# Mutations in a nanobody directed at CapF

The target was the bacterial capsular polysaccharide assembling protein CapF C-terminal domain-containing protein.

Target sequence: MLEILKPDFEFGDERGKLVQLVHEKYNQVNVIESKAGFKRGGHYHKINKECFYVVSGAFELILKKDNKEEIYNFKKGDMFLINEFVTHDFIYKEDTILVSLYTNGVELENGDKDIFKGE

Starting nanobody (both chains numbered sequentially): QVQLVESGGGLVQAGDSLRLSCAASGRIPSSLLAGWFRQALGKEREFVAVIILSSGSTYYTDSVKGRFTISRDNAKNTVYLQMNSLKPEDTAVYYCARDGYSGDYSISEAAWYGYWGQGTQVTVSS

Co-folded model of the target and the binder:
């Protein structure tokens, strides 16, 4: 359902920090800002894997597929990948900034979105 | 039809404790959250507490933090609200609720909860 990742490279000193997330191609990149106390998601993707990096904040992630459920807690600096057909719900404990990467992009050629309501 | 049934309300003195229970009569598909809301006479229904059923993580409105504890027993399909150090301002009808929607919502907004109990009265006299 989910793969724990690490950024490809991190470097920090007195000036700050540089984080290189990936060196692979992704067709869509988002920055997502969410306030504490909100739930987001309740859907899955058919053709997209979605990679996430937590810039700041903390949340609980609930994943469902084929009557199986997995629960994760993520915070600043964490990185993970959600596979296809996995229903995902984010419950934000803190104001959170995520970077998300879609493998193929959410808009299909016909104008529909690769977003499907979970059960 | 799933029903939520609250119990444990009553009349108490300021400083007393009460424990509310909410039993669900069956499984609620897609439910992630169980919550307690309250409505004082002449006021809007307000958020009190919510628990994430799978993890046990909890969230509270500020006025009850440190005094109220939400908990659950998944085997019994039951959610509890332990209310300590009760104040007259806590006087209200208390409702348990379950979500049942996919999509995005505030966990503290009643509009997003699809399943509700009938309510139990809590009255705190000074």
């Amino acid at each position: 359902m989910l793969e724990i990742l690490k950024p490809d490279f991190e470097f920090g000193d007195e000036r700050g920090k540089l984080v290189q997330l990936v060196h692979e191609k992704y067709n869509q990149v988002n920055v997502i800002e969410s306030k504490a106390g909100f739930k987001r998601g309740g859907h899955y993707h058919k053709i997209n894997k979605e990679c996430f990096y937590v810039v700041s904040g903390a949340f609980e992630l609930i994943l469902k597929k084929d009557n199986k459920e997995e629960i994760y807690n993520f915070k600043k600096g964490d990185m993970f990948l959600i596979n296809e057909f996995v229903t995902h719900d984010f419950i934000y404990k803190e104001d959170t900034i995520l970077v998300s990467l879609y493998t193929n992009g959410v808009e299909l050629e016909n104008g529909d979105k690769d977003i499907f309501k979970g059960e | 039809q799933v029903q939520l049934v609250e119990s444990g309300g009553g009349l108490v003195q300021a400083g007393d404790s009460l424990r509310l229970s909410c039993a669900a009569s069956g499984r609620i598909p897609s439910s992630l959250l169980a919550g307690w809301f309250r409505q004082a006479l002449g006021k809007e229904r307000e958020f009190v507490a919510v628990i994430i059923l799978s993890s046990g993580s909890t969230y509270y409105t500020d006025s009850v933090k440190g005094r109220f504890t939400i908990s659950r027993d998944n085997a019994k399909n039951t959610v509890y609200l332990q209310m300590n150090s009760l104040k007259p301002e806590d006087t209200a009808v208390y409702y348990c609720a379950r979500d049942g929607y996919s999509g995005d919502y505030s966990i503290s907004e009643a509009a997003w909860y699809g399943y509700w109990g009938q309510g139990t009265q809590v009255t705190v006299s000074s």

All structures and changes in binding described here were computational predictions rather than experimental observations.

## L32I

In the nanobody's CDR1, L32 packed against target residues I62 and D89. Replacing it with isoleucine was predicted to be harmless but no help, and the starting design remained the baseline. I32 kept D89 and exchanged I62 for K39, apparently an even trade between similarly sized hydrophobic side chains.

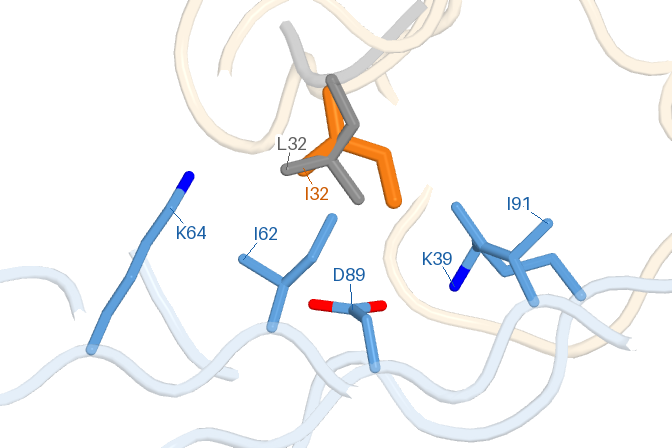
L32I is shown with the old side chain in gray, the new one in orange, and target residues including K39, I62 and D89 in blue. These views use one predicted model apiece and draw its polar contacts as dashes; the text counts only contacts that most of the models share.

## S54P

S54, in CDR2, rested against the target's I71. With proline here the modelled interface improved, and the variant became the baseline. P54 reached I62 and E69 as well as I71. Its compact nonpolar ring probably suited the isoleucines better than a hydroxyl did, and may also have stiffened the loop.

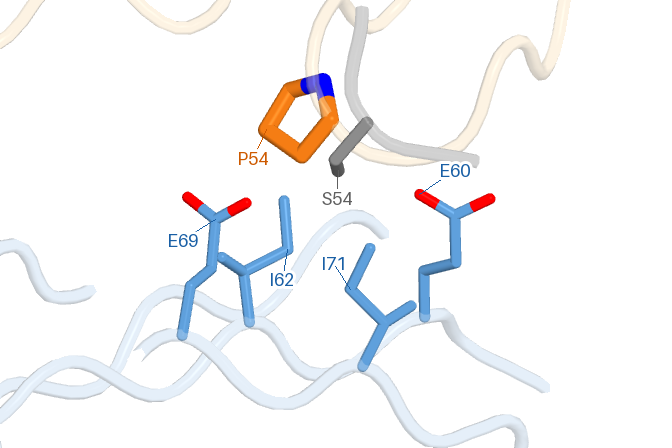
S54P is shown beside target residues I62, E69 and I71.

## S102A/G103K/Y105H

In CDR3, S102 touched the target's K117, the G103 backbone hydrogen-bonded to K39, and Y105 both packed on K39 and paired backbones with it. The triple variant was far less likely to bind, by the model, and was discarded. It yielded no reliable complex. A lysine near the target's basic residues may have been repelled, but the mutations' effects could not be separated.

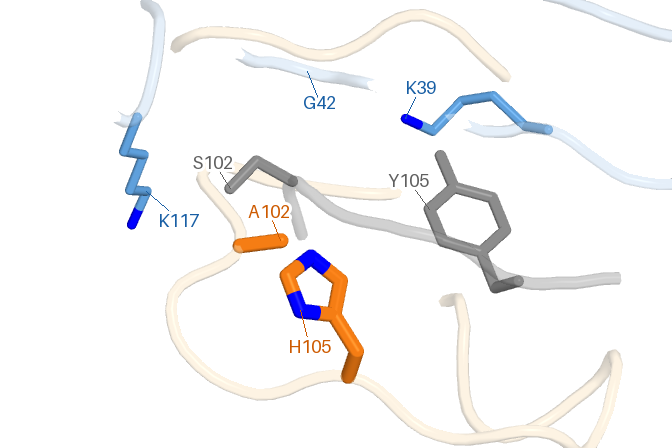
Y105H and S102A are shown near target K39, G42 and K117, with the variant laid onto the baseline's pose.

## Y59W

CDR2 residue Y59 only grazed the target's I91 and K93. Tryptophan was predicted to be helpful and was carried forward. W59 packed against K93, although P54 lost its contact with I62. The broader ring plausibly offered more surface to the lysine's hydrocarbon stem.

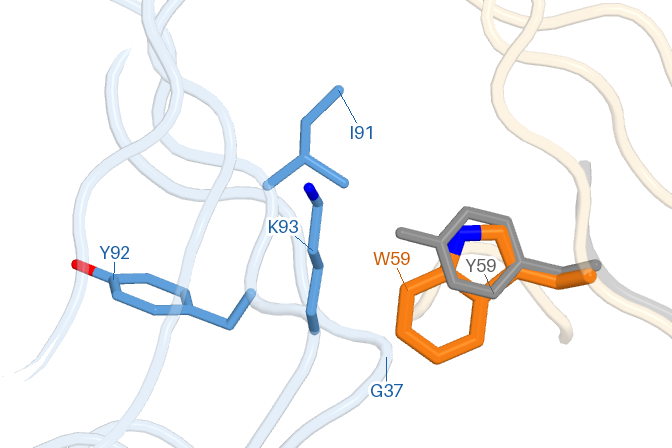
Y59W is shown with target residues G37, I91, Y92 and K93.

## P54Y

The nanobody's P54 now lay against target E69 and I71. On mutation to tyrosine the modelled interface deteriorated sharply, so proline stayed. Y54 touched I62, K64, E69 and I71 and hydrogen-bonded to E69, while neighbouring S55 lost its packing on I71. The added contacts did not explain the result; loop shape may have mattered more than reach.

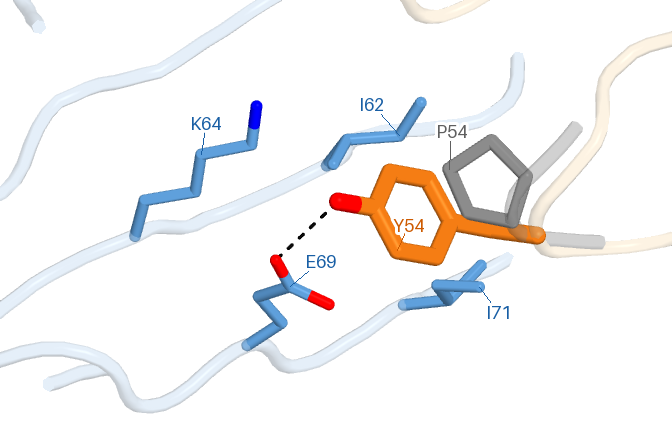
P54Y is shown among target residues I62, K64, E69 and I71.

## S106R

S106, in CDR3, packed against the target's F38. Arginine made the nanobody more likely to bind, by the model, and entered the baseline. F38 remained the partner, so the contacts alone did not account for the gain. Arginine's long chain and flat, charged tip can both interact favorably with an aromatic ring, which offered a possible reason.

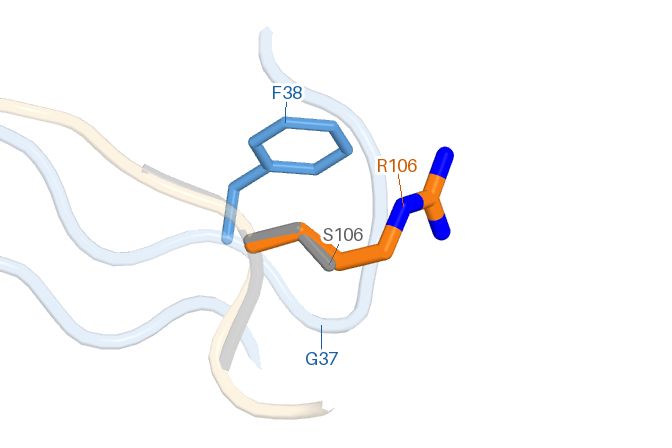
S106R is shown next to target G37 and F38.

## S55W

CDR2 residue S55 hydrogen-bonded to the target's E60 and packed on I71. Tryptophan was predicted to be very harmful and was not kept. The model could not place this variant with confidence. The large ring presumably crowded a spot where a small hydroxyl had suited the carboxylate.

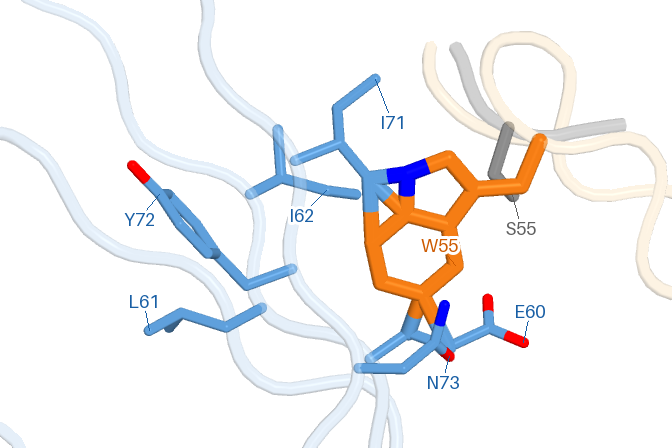
S55W is shown near target E60, I62 and I71.

## P29Y/S57L/Y105W

P29 in CDR1 had no steady target contact, S57 in CDR2 hydrogen-bonded to target E60, and Y105 in CDR3 held target K39 through backbone and side chain. Together, the mutations made the modelled interface deteriorate greatly, and the baseline stood.

Y29 also lacked a steady partner, W105 retained both interactions with K39, and L57 packed on E60 and K93 without the hydrogen bond. The nanobody's W59 gained I91 but lost G37 and Y92. Putting a hydrophobic group against E60 was a plausible cost, though it was not tested alone.

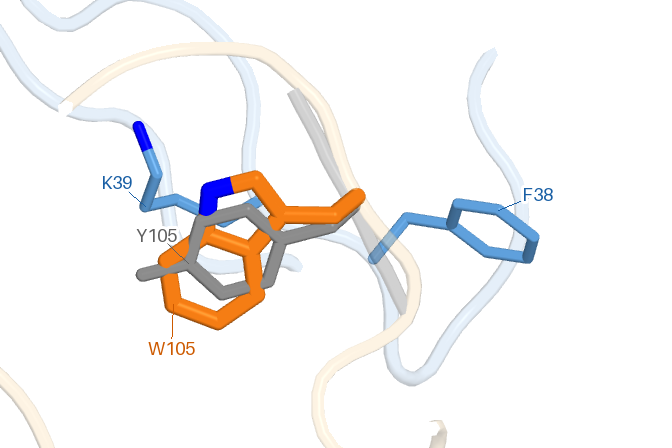
Y105W is shown beside target F38 and K39.

## S30G/L32I/D104Y

In CDR1, S30 brushed the target's E119, and L32 packed on I62 and D89. In CDR3, D104 packed and formed a salt bridge with target R40 and hydrogen-bonded to the G41 backbone. This combination was predicted to be helpful, and all three mutations joined the baseline.

G30 lightly touched G118 and E119, and I32 again swapped I62 for K39. Y104 gave up the salt bridge, packed on S34, F38 and R40, and hydrogen-bonded to the K35 backbone. Elsewhere, the nanobody's R27 gained a hydrogen bond to the E119 backbone, its G100 backbone bonded to K117, and its L33 packed on K39. Its W59 lost Y92, and G103 lost the bond to K39. Broader aromatic packing may have outweighed the salt bridge, but no single mutation could be credited.

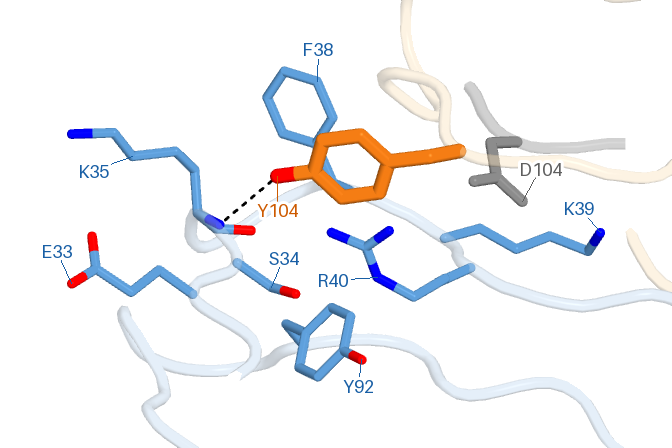
D104Y is shown with target S34, K35, F38 and R40.

## Y101R/S102G/I107P

Within CDR3, Y101 skimmed target K39 and S102 packed on G42, while I107 paired backbones with G37 and packed on G37, F38 and K39. By the model, this variant was much less likely to bind, and it was dropped. No dependable pose emerged. Proline lacks the amide hydrogen used in backbone pairing, and arginine added charge near K39; either could have contributed.

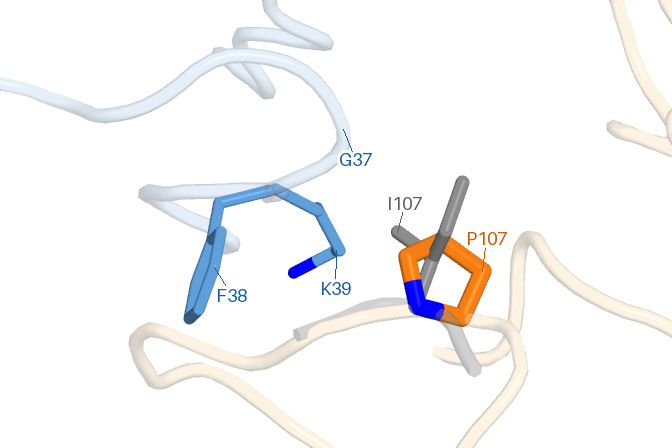
I107P is shown against target G37, F38 and K39.

## Y105L

The nanobody's Y105 paired backbones with target K39, made a further hydrogen bond to it and packed against it. Leucine was predicted to be strongly harmful, so tyrosine remained. L105 kept only the backbone pairing. The nanobody's I32 and W59 gained I91, but W59 lost G37, G100 lost K117 and I107 lost K39. Backbone pairing thus seemed insufficient without a suitable side chain along the lysine.

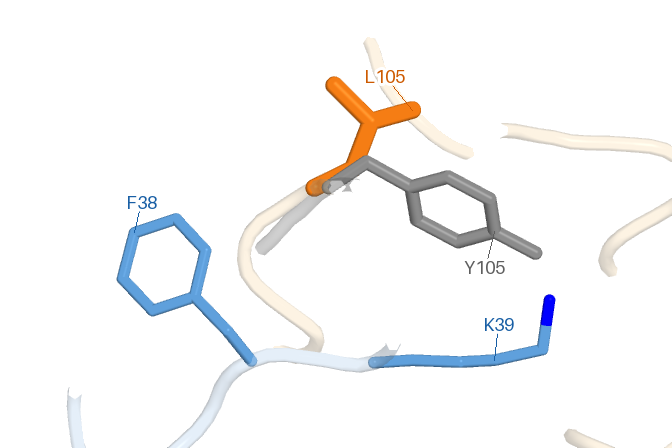
Y105L is shown beside target F38 and K39.

## I107Q

CDR3 residue I107 lay across target G37, F38 and K39, its backbone bonded to G37. The modelled interface deteriorated severely with glutamine, which was rejected. The complex could not be predicted confidently. Glutamine can still pair backbones, so the loss of a branched, hydrophobic side chain was the likelier cause.

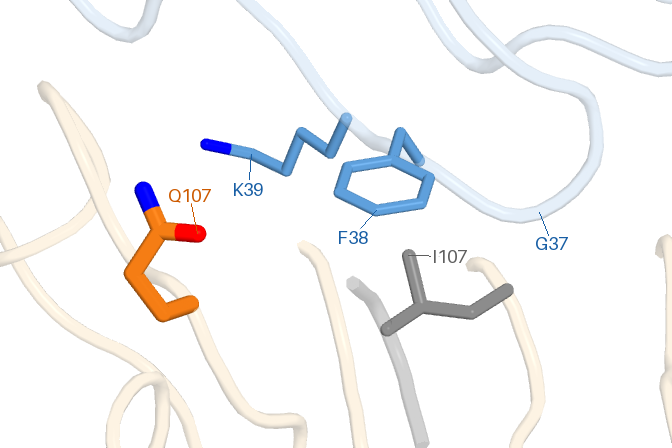
I107Q is shown at target G37, F38 and K39, with the variant laid onto the baseline's pose.

## G103Y

G103, in CDR3, now shared a backbone hydrogen bond with the target's G41. A tyrosine here left the nanobody far less likely to bind, by the model, and glycine was retained. Y103 kept the bond and reached target H43, while the nanobody's Y101 gained G42 and K117. However, its L33 lost K39, G100 lost K117 and S102 lost G42. The loop may have needed glycine's small size or backbone freedom.

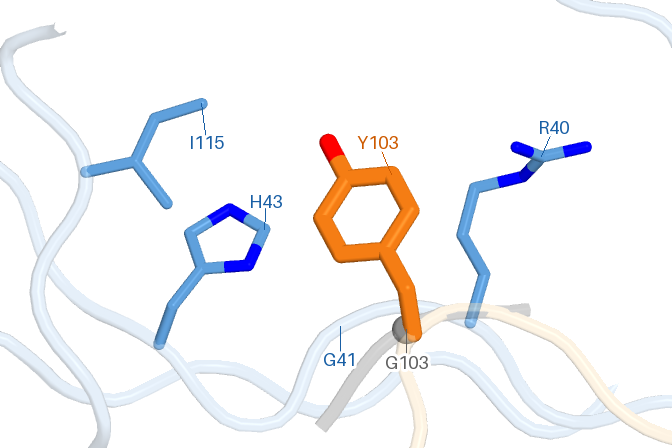
G103Y is shown near target R40, G41 and H43.

## P54A/Y104D/R106S

In CDR2, P54 packed on target I62, E69 and I71. In CDR3, Y104 covered S34, F38 and R40 and bonded to the K35 backbone, and R106 lay on F38. Changing all three, the latter two back to their starting residues, was predicted to be very harmful, and the baseline was unchanged.

A54 touched only I71, S106 stayed on F38, and D104 recovered its interactions with R40 and G41. The nanobody's S102 and G103 regained K117 and K39, respectively, but R27, L33 and G100 lost their contacts. The restored salt bridge apparently could not offset the reduced packing, although each mutation's share was unknown.

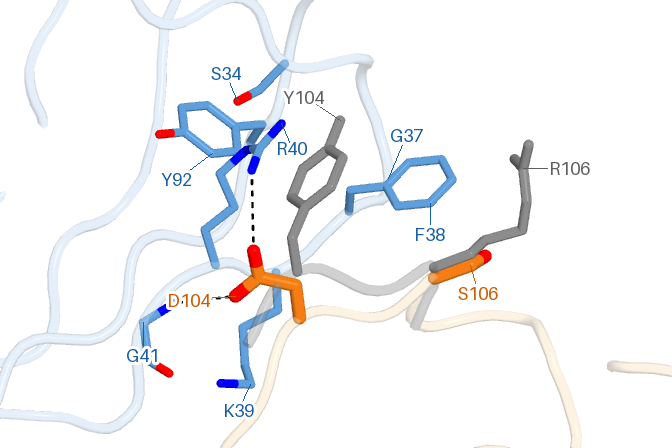
Y104D and R106S are shown with target S34, F38, R40 and G41.

## Y104R

The Y104 ring in CDR3 rested on target S34, F38 and R40, with a hydrogen bond to the K35 backbone. Arginine caused a large deterioration of the modelled interface and was not adopted. No trustworthy pose was found. Both aspartate and tyrosine had been accommodated here, suggesting that positive charge beside the target's R40 was the problem.

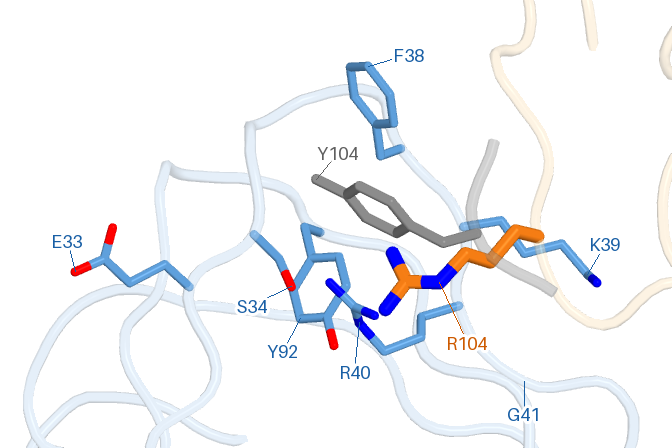
Y104R is shown near target S34, F38 and R40, with the variant laid onto the baseline's pose.

## The resulting design and the target's preferences

The best design carried S30G/L32I/S54P/Y59W/D104Y/S106R. It had a confidently predicted interface and was far more likely to bind than the starting nanobody, by the model.

Final sequence: QVQLVESGGGLVQAGDSLRLSCAASGRIPGSILAGWFRQALGKEREFVAVIILPSGSTWYTDSVKGRFTISRDNAKNTVYLQMNSLKPEDTAVYYCARDGYSGYYRISEAAWYGYWGQGTQVTVSS

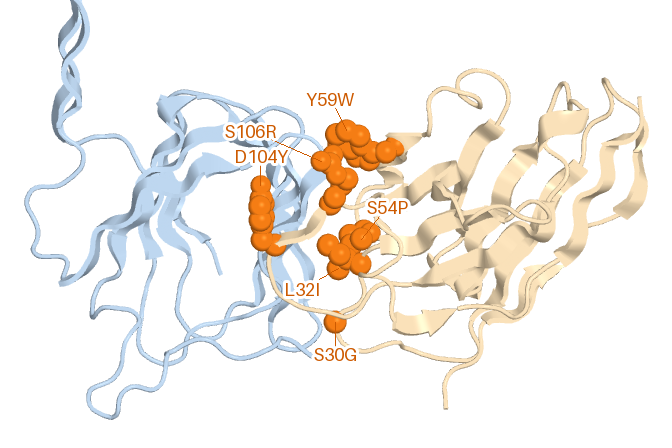
The whole final complex is shown with the target in pale blue, the nanobody in pale orange, and side chains that differ from the start as orange spheres.

The predictions favored a CDR3 that paired backbones with target G37, K39 and G41 through nanobody positions 107, 105 and 103. These positions preferred hydrophobic isoleucine, aromatic tyrosine and glycine, respectively. Arginine at 106 suited the target's F38, and tyrosine at 104 covered F38 and R40, although its benefit was seen only in combination.

In CDR2, the model favored compact proline at 54 against target I62, E69 and I71, and tryptophan at 59 against K93. Serines at 55 and 57 supplied hydrogen bonds to target E60. In CDR1, position 32 accepted either leucine or isoleucine.

The predictions argued against large aromatic residues at nanobody positions 54, 55 and 103, positive charge at 104, leucine at 105 and polar glutamine at 107. Additional contacts were not in themselves an advantage: tyrosines at 54 and 103 both reached more of the target, yet each displaced other contacts and was predicted to be very harmful.